User: The chemistry of this site looks mixed. Greasy side chains sit among acidic and basic ones, so a binder has to cover the oily patches while answering charges of both signs. The target is a DUF4288 domain-containing protein from Gammaproteobacteria, and the binder is a 76-residue minibinder.
Target sequence: MLGLVKGNDQTIGFVYYCLLCGVINMDEVNRWAEKVIGENEVSDLPDYIFDLIDFKGEVTELRRLIGLFPSWECTKAQDRAVCGIAVKRGEKLSQDDVSFNEEQALEALKKHPEIEKLFRETFPFIDL
Starting binder sequence: SLEDAVEVLAHKIIRGAIMRALKALVRNLAKEFSEEEVLEIFDRAYEEAKKYLDEEKVKKILEKLAEFLRKIIKRQ

Predicted structure:
Amino acid sequence: MLGLVKGNDQTIGFVYYCLLCGVINMDEVNRWAEKVIGENEVSDLPDYIFDLIDFKGEVTELRRLIGLFPSWECTKAQDRAVCGIAVKRGEKLSQDDVSFNEEQALEALKKHPEIEKLFRETFPFIDL
Amino acid sequence: SLEDAVEVLAHKIIRGAIMRALKALVRNLAKEFSEEEVLEIFDRAYEEAKKYLDEEKVKKILEKLAEFLRKIIKRQ
Repeated sequence: MLGLVKGNDQTIGFVYYCLLCGVINMDEVNRWAEKVIGENEVSDLPDYIFDLIDFKGEVTELRRLIGLFPSWECTKAQDRAVCGIAVKRGEKLSQDDVSFNEEQALEALKKHPEIEKLFRETFPFIDL
Repeated sequence: SLEDAVEVLAHKIIRGAIMRALKALVRNLAKEFSEEEVLEIFDRAYEEAKKYLDEEKVKKILEKLAEFLRKIIKRQ
């Protein structure tokens, strides 16, 4: 299943998590929606996907548009790996947000190849 | 809307989101709302989350987020 609806929401959950945490931006959410539409039958997709092509609002408005509470479950170690993706993309980590540094985040990413795989599968248009 | 923000924050607290994810949400709220509005969101999320979780646990989470909010606003 596509992971885009209540009861099976891991894909939209991961996209929302990455956006919320600054790993991707809204333009990349828009591009992801285009990918999803291009890869699937229109009848298989929830209506909100089509609205995401040009959505420019805030993350709380995005949640209302989606109509569910997108949830991607991860361990703290996997979350640190997500930060590693942000670091690979040129982002800096604020010590107000986290207790670890960029080197530690990159190491966590090495230790959790499932996170890099998921990111590359979700956003193949992003060159990590 | 302020109501949407309350729902998102309360839900993440209830579901046991890690502190980094809660801080990321607070950063997003600080872009959309004033400090006073974000603190109101915290108060309303507290009232919602304490229906499902231990009141002291929710209070400690939100106290950490309030401290974080003050730090990020000061740096702006």
How far can the outcomes be trusted?

Model: Structures and binding effects alike are computed, not measured, and they may be wrong. The starting design is the first reference, and each mutant is compared with the best design so far.

User: Start with binder Leu25, in helix 2, which lies against target Leu20. What does L25I do?

Model: The predicted effect is negative, so Leu25 stays. Ile25 still touches target Leu20, but nearby binder Lys12 gives up its packing there and hydrogen-bonds to the backbone of target Pro70 instead. Both side chains are oily and equal in size, so the likely issue is shape: the branch sits closer to the backbone in isoleucine.

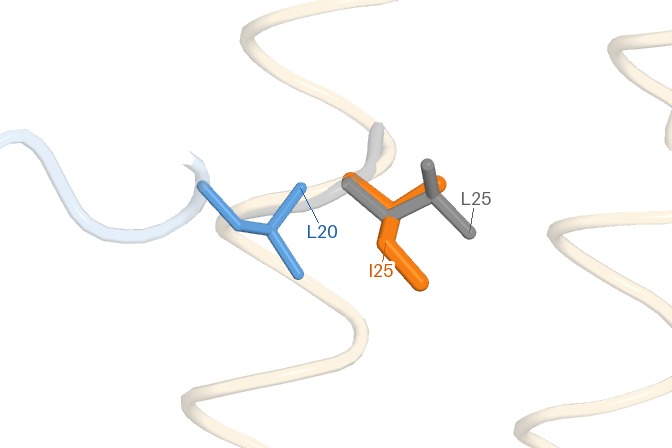
Close-up of L25I with target Leu20; the old side chain is gray, the new one orange and the target blue. Each close-up shows one of several predicted models, with close polar atoms joined by dashes; only those that persist from model to model count as bonds in the text.

User: Binder Arg75, in helix 4, packs against target Asp96 and forms a salt bridge with it. What about R75K?

Model: It is neutral by the score, and the reference keeps Arg75. Lys75 loses the packing but holds the salt bridge to Asp96, presumably because it carries the same positive charge.

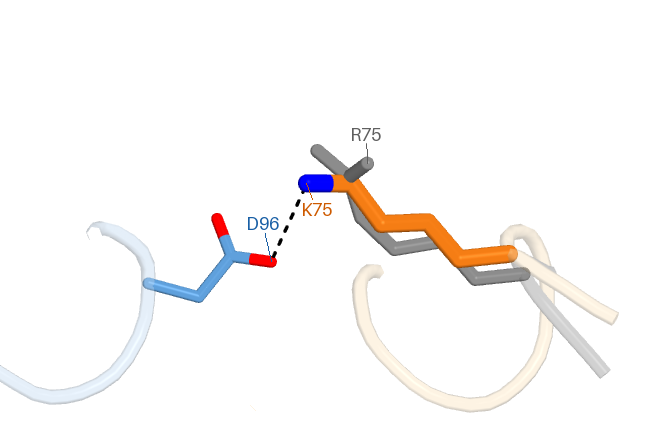
Close-up of R75K with target Asp96.

User: Binder Ile18 sits in the loop between helices 1 and 2, against target Asp79. How does I18V fare?

Model: The modelled interaction gets weaker, and Ile18 is kept. Val18 touches Lys76 as well as Asp79 on the target, so the local contacts don't account for the loss. Valine is smaller, and it may simply fill the space less well.

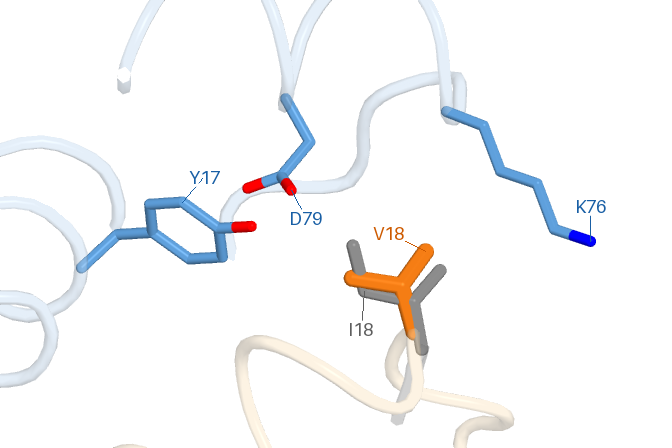
Close-up of I18V with target Tyr17, Lys76 and Asp79.

User: Binder Glu32, in helix 2, hydrogen-bonds to target Thr60 but lies near two target acids, Glu58 and Glu61. What does the shorter acid in E32D do?

Model: This mutant is inferior by the score, so Glu32 remains. Asp32 still packs against Glu58 but no longer bonds to Thr60. The shorter side chain probably can't reach as far.

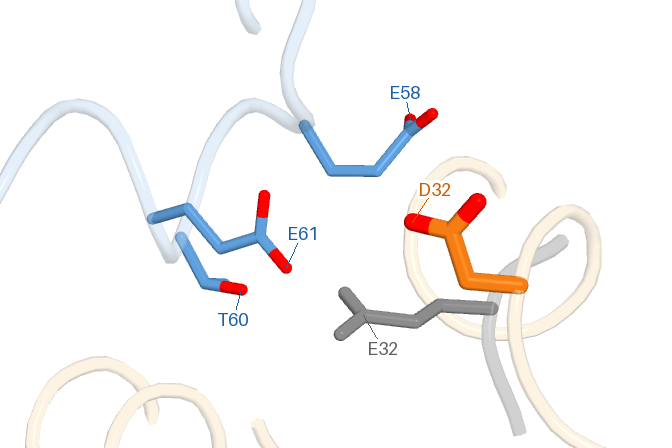
Close-up of E32D with target Glu58, Thr60 and Glu61.

User: And E32Q, which keeps the length but removes the charge?

Model: Again the predicted effect is negative, and the reference is unchanged. Gln32 escapes the repulsion from the target acids and still packs on Glu58, yet the hydrogen bond to Thr60 is gone here too. Losing that bond is the shared feature of both mutants and may be what costs them.

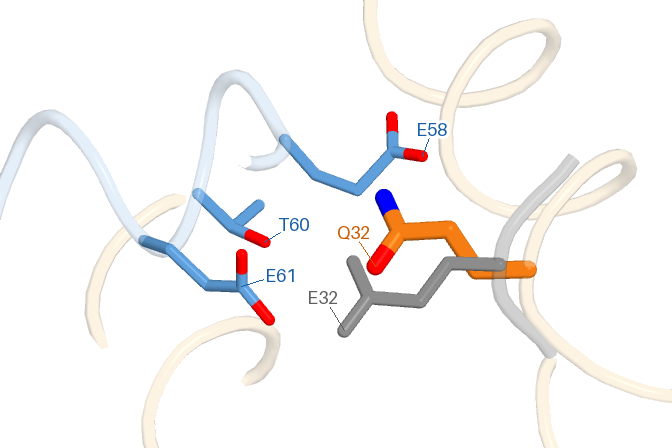
Close-up of E32Q with target Glu58, Thr60 and Glu61.

User: Binder Asp4, in helix 1, packs on target Thr60 and Arg64 and pairs its charge with Arg64. What happens with D4Y?

Model: The modelled interaction gets much weaker, and Asp4 stays. The prediction no longer places the mutant reliably on the target, so there are no new contacts to read. Tyrosine brings bulk and lacks the negative charge that faced Arg64, which is a plausible reason.

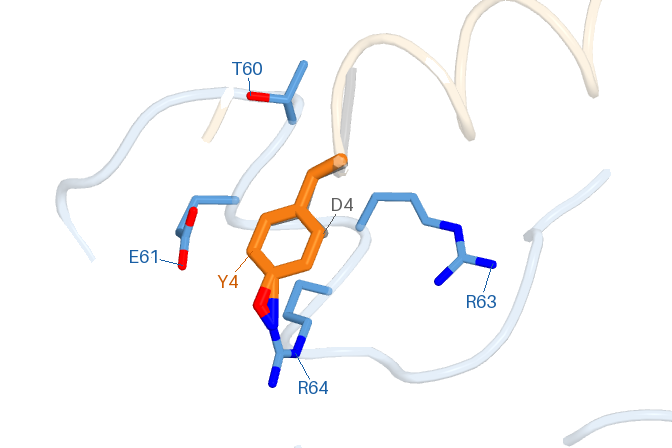
Close-up of D4Y with target Thr60, Glu61, Arg63 and Arg64.

User: Binder Arg20, in helix 2, forms a salt bridge with target Asp79 and packs on Cys21, Cys83 and Val98. What does R20N do?

Model: It is far inferior by the score, so Arg20 is retained. Here too the predicted binding arrangement can't be trusted. Asparagine is short and uncharged, so it likely can't replace either the charge pairing or the broad packing.

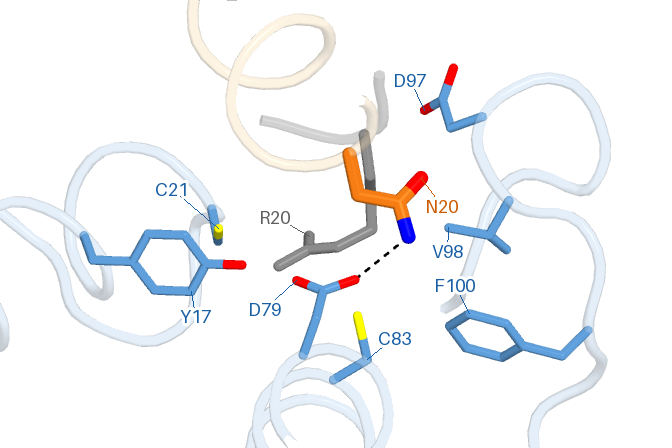
Close-up of R20N with target Tyr17, Cys21, Asp79, Cys83, Asp97, Val98 and Phe100.

User: Back to binder Leu25. Does a larger oily side chain, L25F, change the picture?

Model: The predicted effect is negative, and leucine stays in the reference. Phe25 keeps target Leu20 and adds Thr60, but binder Lys12 and Ala24 both lose their packing on Leu20. The bulkier ring may be displacing its neighbors.

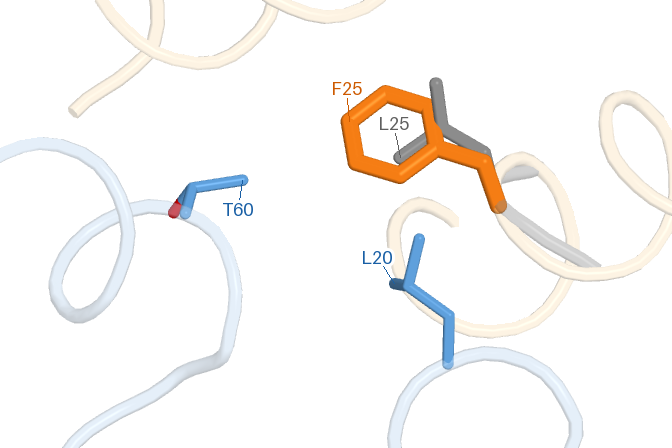
Close-up of L25F with target Leu20 and Thr60.

User: Binder Arg75 again, this time without a charge: R75Q?

Model: The score barely moves, and Arg75 remains. Gln75 trades the salt bridge with target Asp96 for a hydrogen bond to it. With lysine also neutral here, this position seems to need no particular one of these polar side chains.

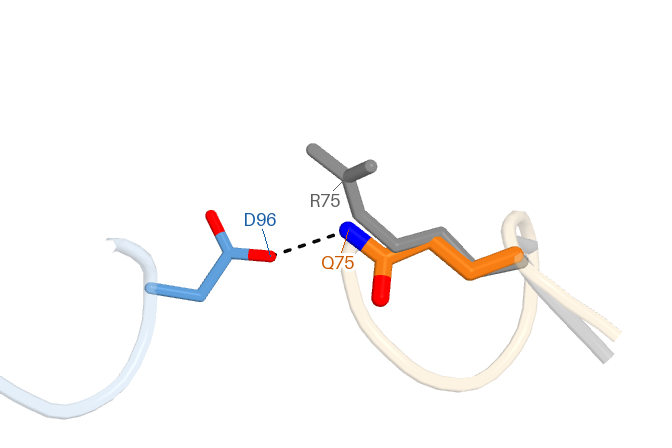
Close-up of R75Q with target Asp96.

User: What does I18L do at the loop position, where the reference has Ile18 against target Asp79?

Model: The predicted effect is positive, so I18L is carried forward and the mutant becomes the new reference. Leu18 packs on target Lys76 as well as Asp79, while binder Arg75 keeps its salt bridge to Asp96 but loses its packing there. Val18 made the same two local contacts and scored worse, so contacts alone don't explain the gain; leucine's larger size than valine and different branching than isoleucine may suit the space.

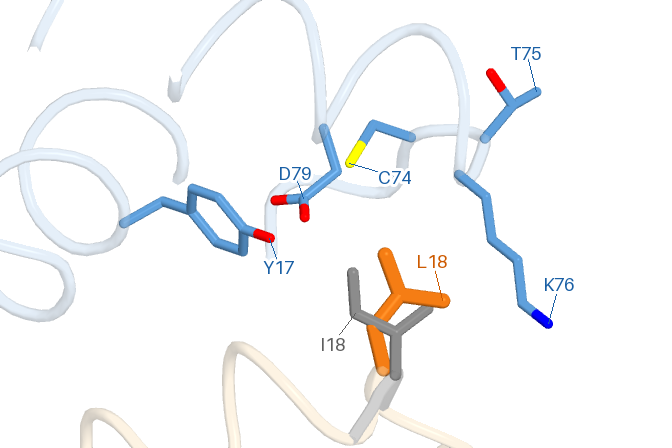
Close-up of I18L with target Tyr17, Cys74, Thr75, Lys76 and Asp79.

User: Binder His11, in helix 1, packs on target Phe69. How about H11K?

Model: The modelled interaction gets much weaker, and His11 is kept. Lys11 still touches Phe69, but elsewhere binder Asp4 loses Thr60 and Lys23 loses its packing on Asp97. Swapping an aromatic ring for a flexible, charged chain probably makes a poorer partner for phenylalanine.

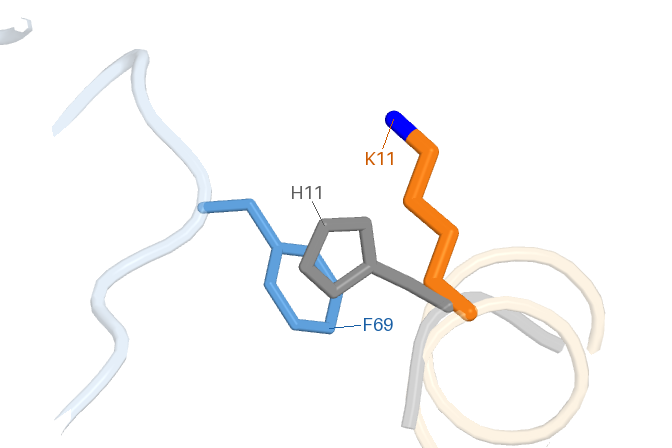
Close-up of H11K with target Phe69.

User: The loop now carries Leu18, against target Lys76 and Asp79. What does L18H do?

Model: There is no clear change by the score, so Leu18 stays. His18 hydrogen-bonds to the backbone of target Cys74 and adds packing on Cys74 and Thr75. Binder Arg20 gains a hydrogen bond to Tyr17, while Ala21 loses its packing on that residue. The extra polar contacts bring no predicted gain, perhaps because they replace some oily surface.

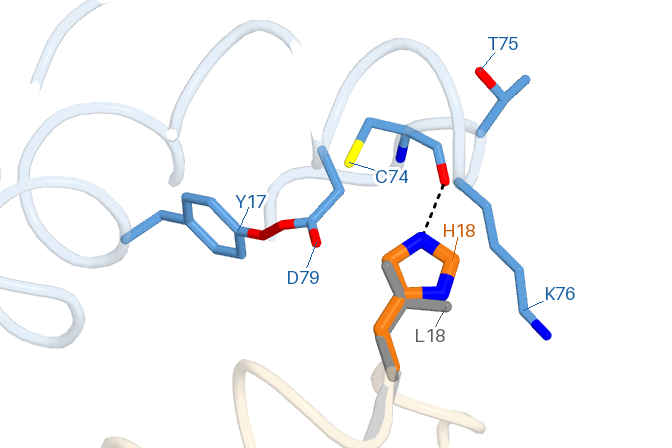
Close-up of L18H with target Tyr17, Cys74, Thr75, Lys76 and Asp79.

User: Binder Arg27, in helix 2, forms a salt bridge with target Asp97. Is R27K a fair swap?

Model: It is far inferior by the score, and arginine is retained. Lys27 keeps the salt bridge, so the contacts don't explain the size of the drop. Positive charge alone seems not to be enough; arginine's larger head group may matter.

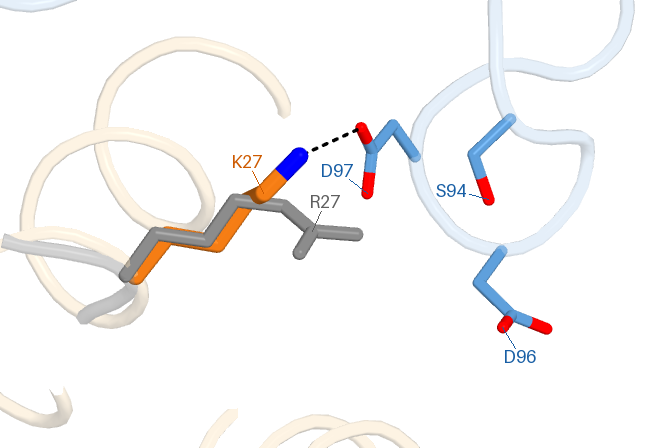
Close-up of R27K with target Ser94, Asp96 and Asp97.

User: Binder Lys12, in helix 1, packs its chain on target Leu20. What does K12L do?

Model: The predicted effect is positive, so K12L joins I18L in the new reference. The contacts give no clear reason, since Leu12 only grazes Leu20. Elsewhere, binder Arg15 now packs on Ser71, and Glu32 is no longer close to the like-charged Glu61. An oily side chain may suit the surroundings of Leu20 better than a charged one, but that is tentative.

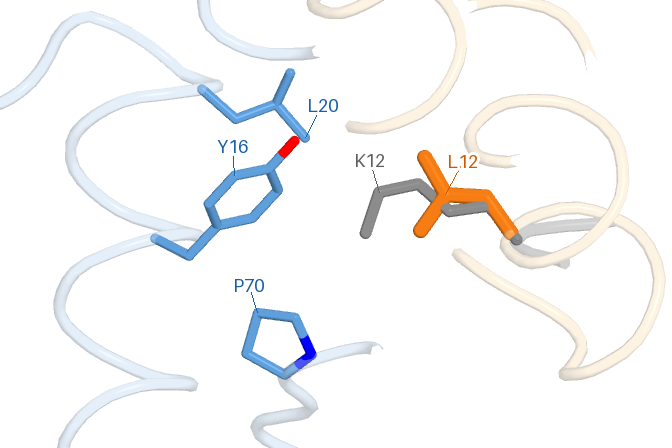
Close-up of K12L with target Tyr16, Leu20 and Pro70.

User: At binder Arg27, still paired with target Asp97, what about the oily R27I?

Model: The modelled interaction gets much weaker, and Arg27 stays. Ile27 makes no lasting contact with the target, and binder Lys23 also loses its hydrogen bond to the backbone of Asp96. An uncharged, oily side chain has little to offer an aspartate.

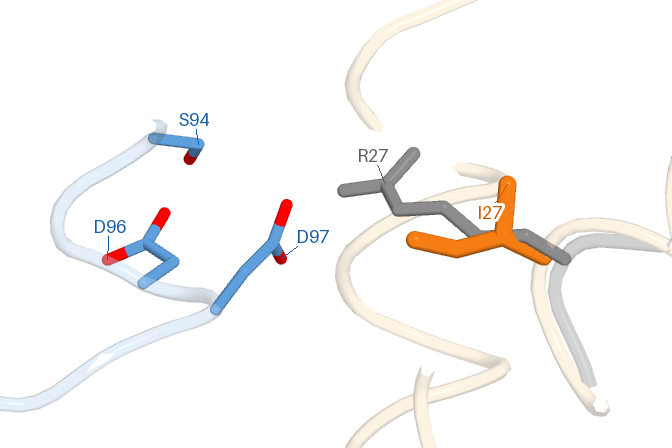
Close-up of R27I with target Ser94, Asp96 and Asp97.

User: Binder Lys71, in helix 4, makes only marginal contact with target Asp96. Does K71R alter that?

Model: The contact changes but the score hardly does, so Lys71 remains. Arg71 forms a salt bridge with Asp96. Binder Arg75 already pairs with that aspartate, so a second positive partner may add little.

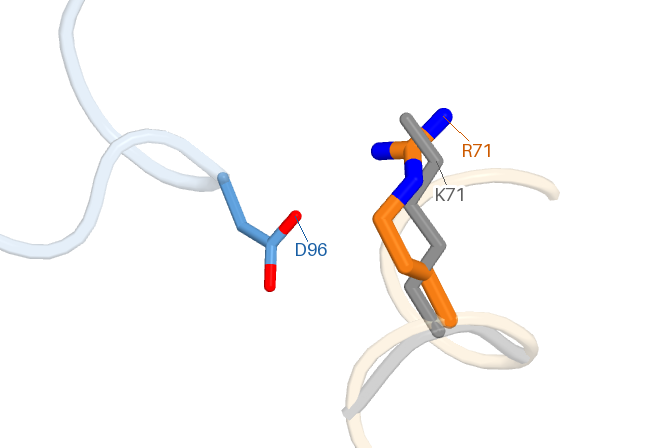
Close-up of K71R with target Asp96.

User: Binder Arg20 still pairs with target Asp79. Does the longer neutral side chain in R20Q do the job?

Model: The predicted effect is strongly negative, and Arg20 is kept. As with asparagine, the mutant gets no dependable placement on the target. Glutamine is longer but equally uncharged, which fits the idea that Asp79 needs a positive partner.

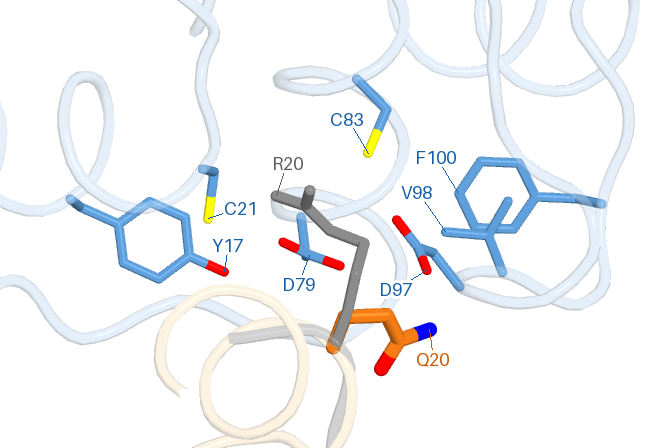
Close-up of R20Q with target Tyr17, Cys21, Asp79, Cys83, Asp97, Val98 and Phe100.

User: Binder Glu3, in helix 1, has no lasting contact with the target. What does E3Q do?

Model: It leaves the score about level, and Glu3 stays. Gln3 doesn't make a lasting contact either, so a small effect is unsurprising.

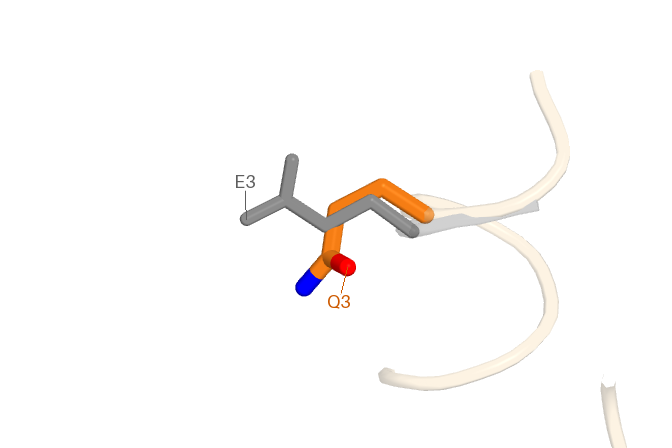
Close-up of E3Q, with no target residue close enough to be drawn.

User: Where does that leave the design, and what does this target want from a binder?

Model: The best design is the starting one plus I18L and K12L, and it is far superior to the start by the score.
Final binder sequence: SLEDAVEVLAHLIIRGALMRALKALVRNLAKEFSEEEVLEIFDRAYEEAKKYLDEEKVKKILEKLAEFLRKIIKRQ

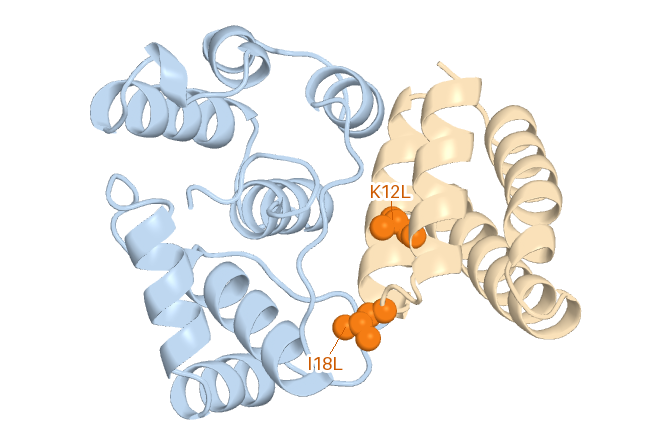
The whole final complex, with the target pale blue, the binder pale orange and the side chains that differ from the start as orange spheres.

The predictions favor arginine at binder positions 20 and 27, facing target Asp79 and Asp97. Avoid neutral asparagine or glutamine at 20, and both isoleucine and lysine at 27. Keep a negative charge at 4 for Arg64, since bulky tyrosine does badly there, and keep histidine rather than lysine at 11 against Phe69.

Leucine is favored at 25, beside Leu20, over isoleucine or phenylalanine. At 18, leucine beats isoleucine, valine does worse than isoleucine, and histidine roughly matches leucine. Leucine also beats lysine at 12, though the contacts don't show why.

Glutamate is preferred to aspartate or glutamine at 32. Its bond to Thr60 is a doubtful explanation, because the final model no longer shows it. Around Asp96 there is more freedom: arginine, lysine and glutamine score alike at 75, as do lysine and arginine at 71. Changes there, or at position 3 away from the interface, are predicted to matter little.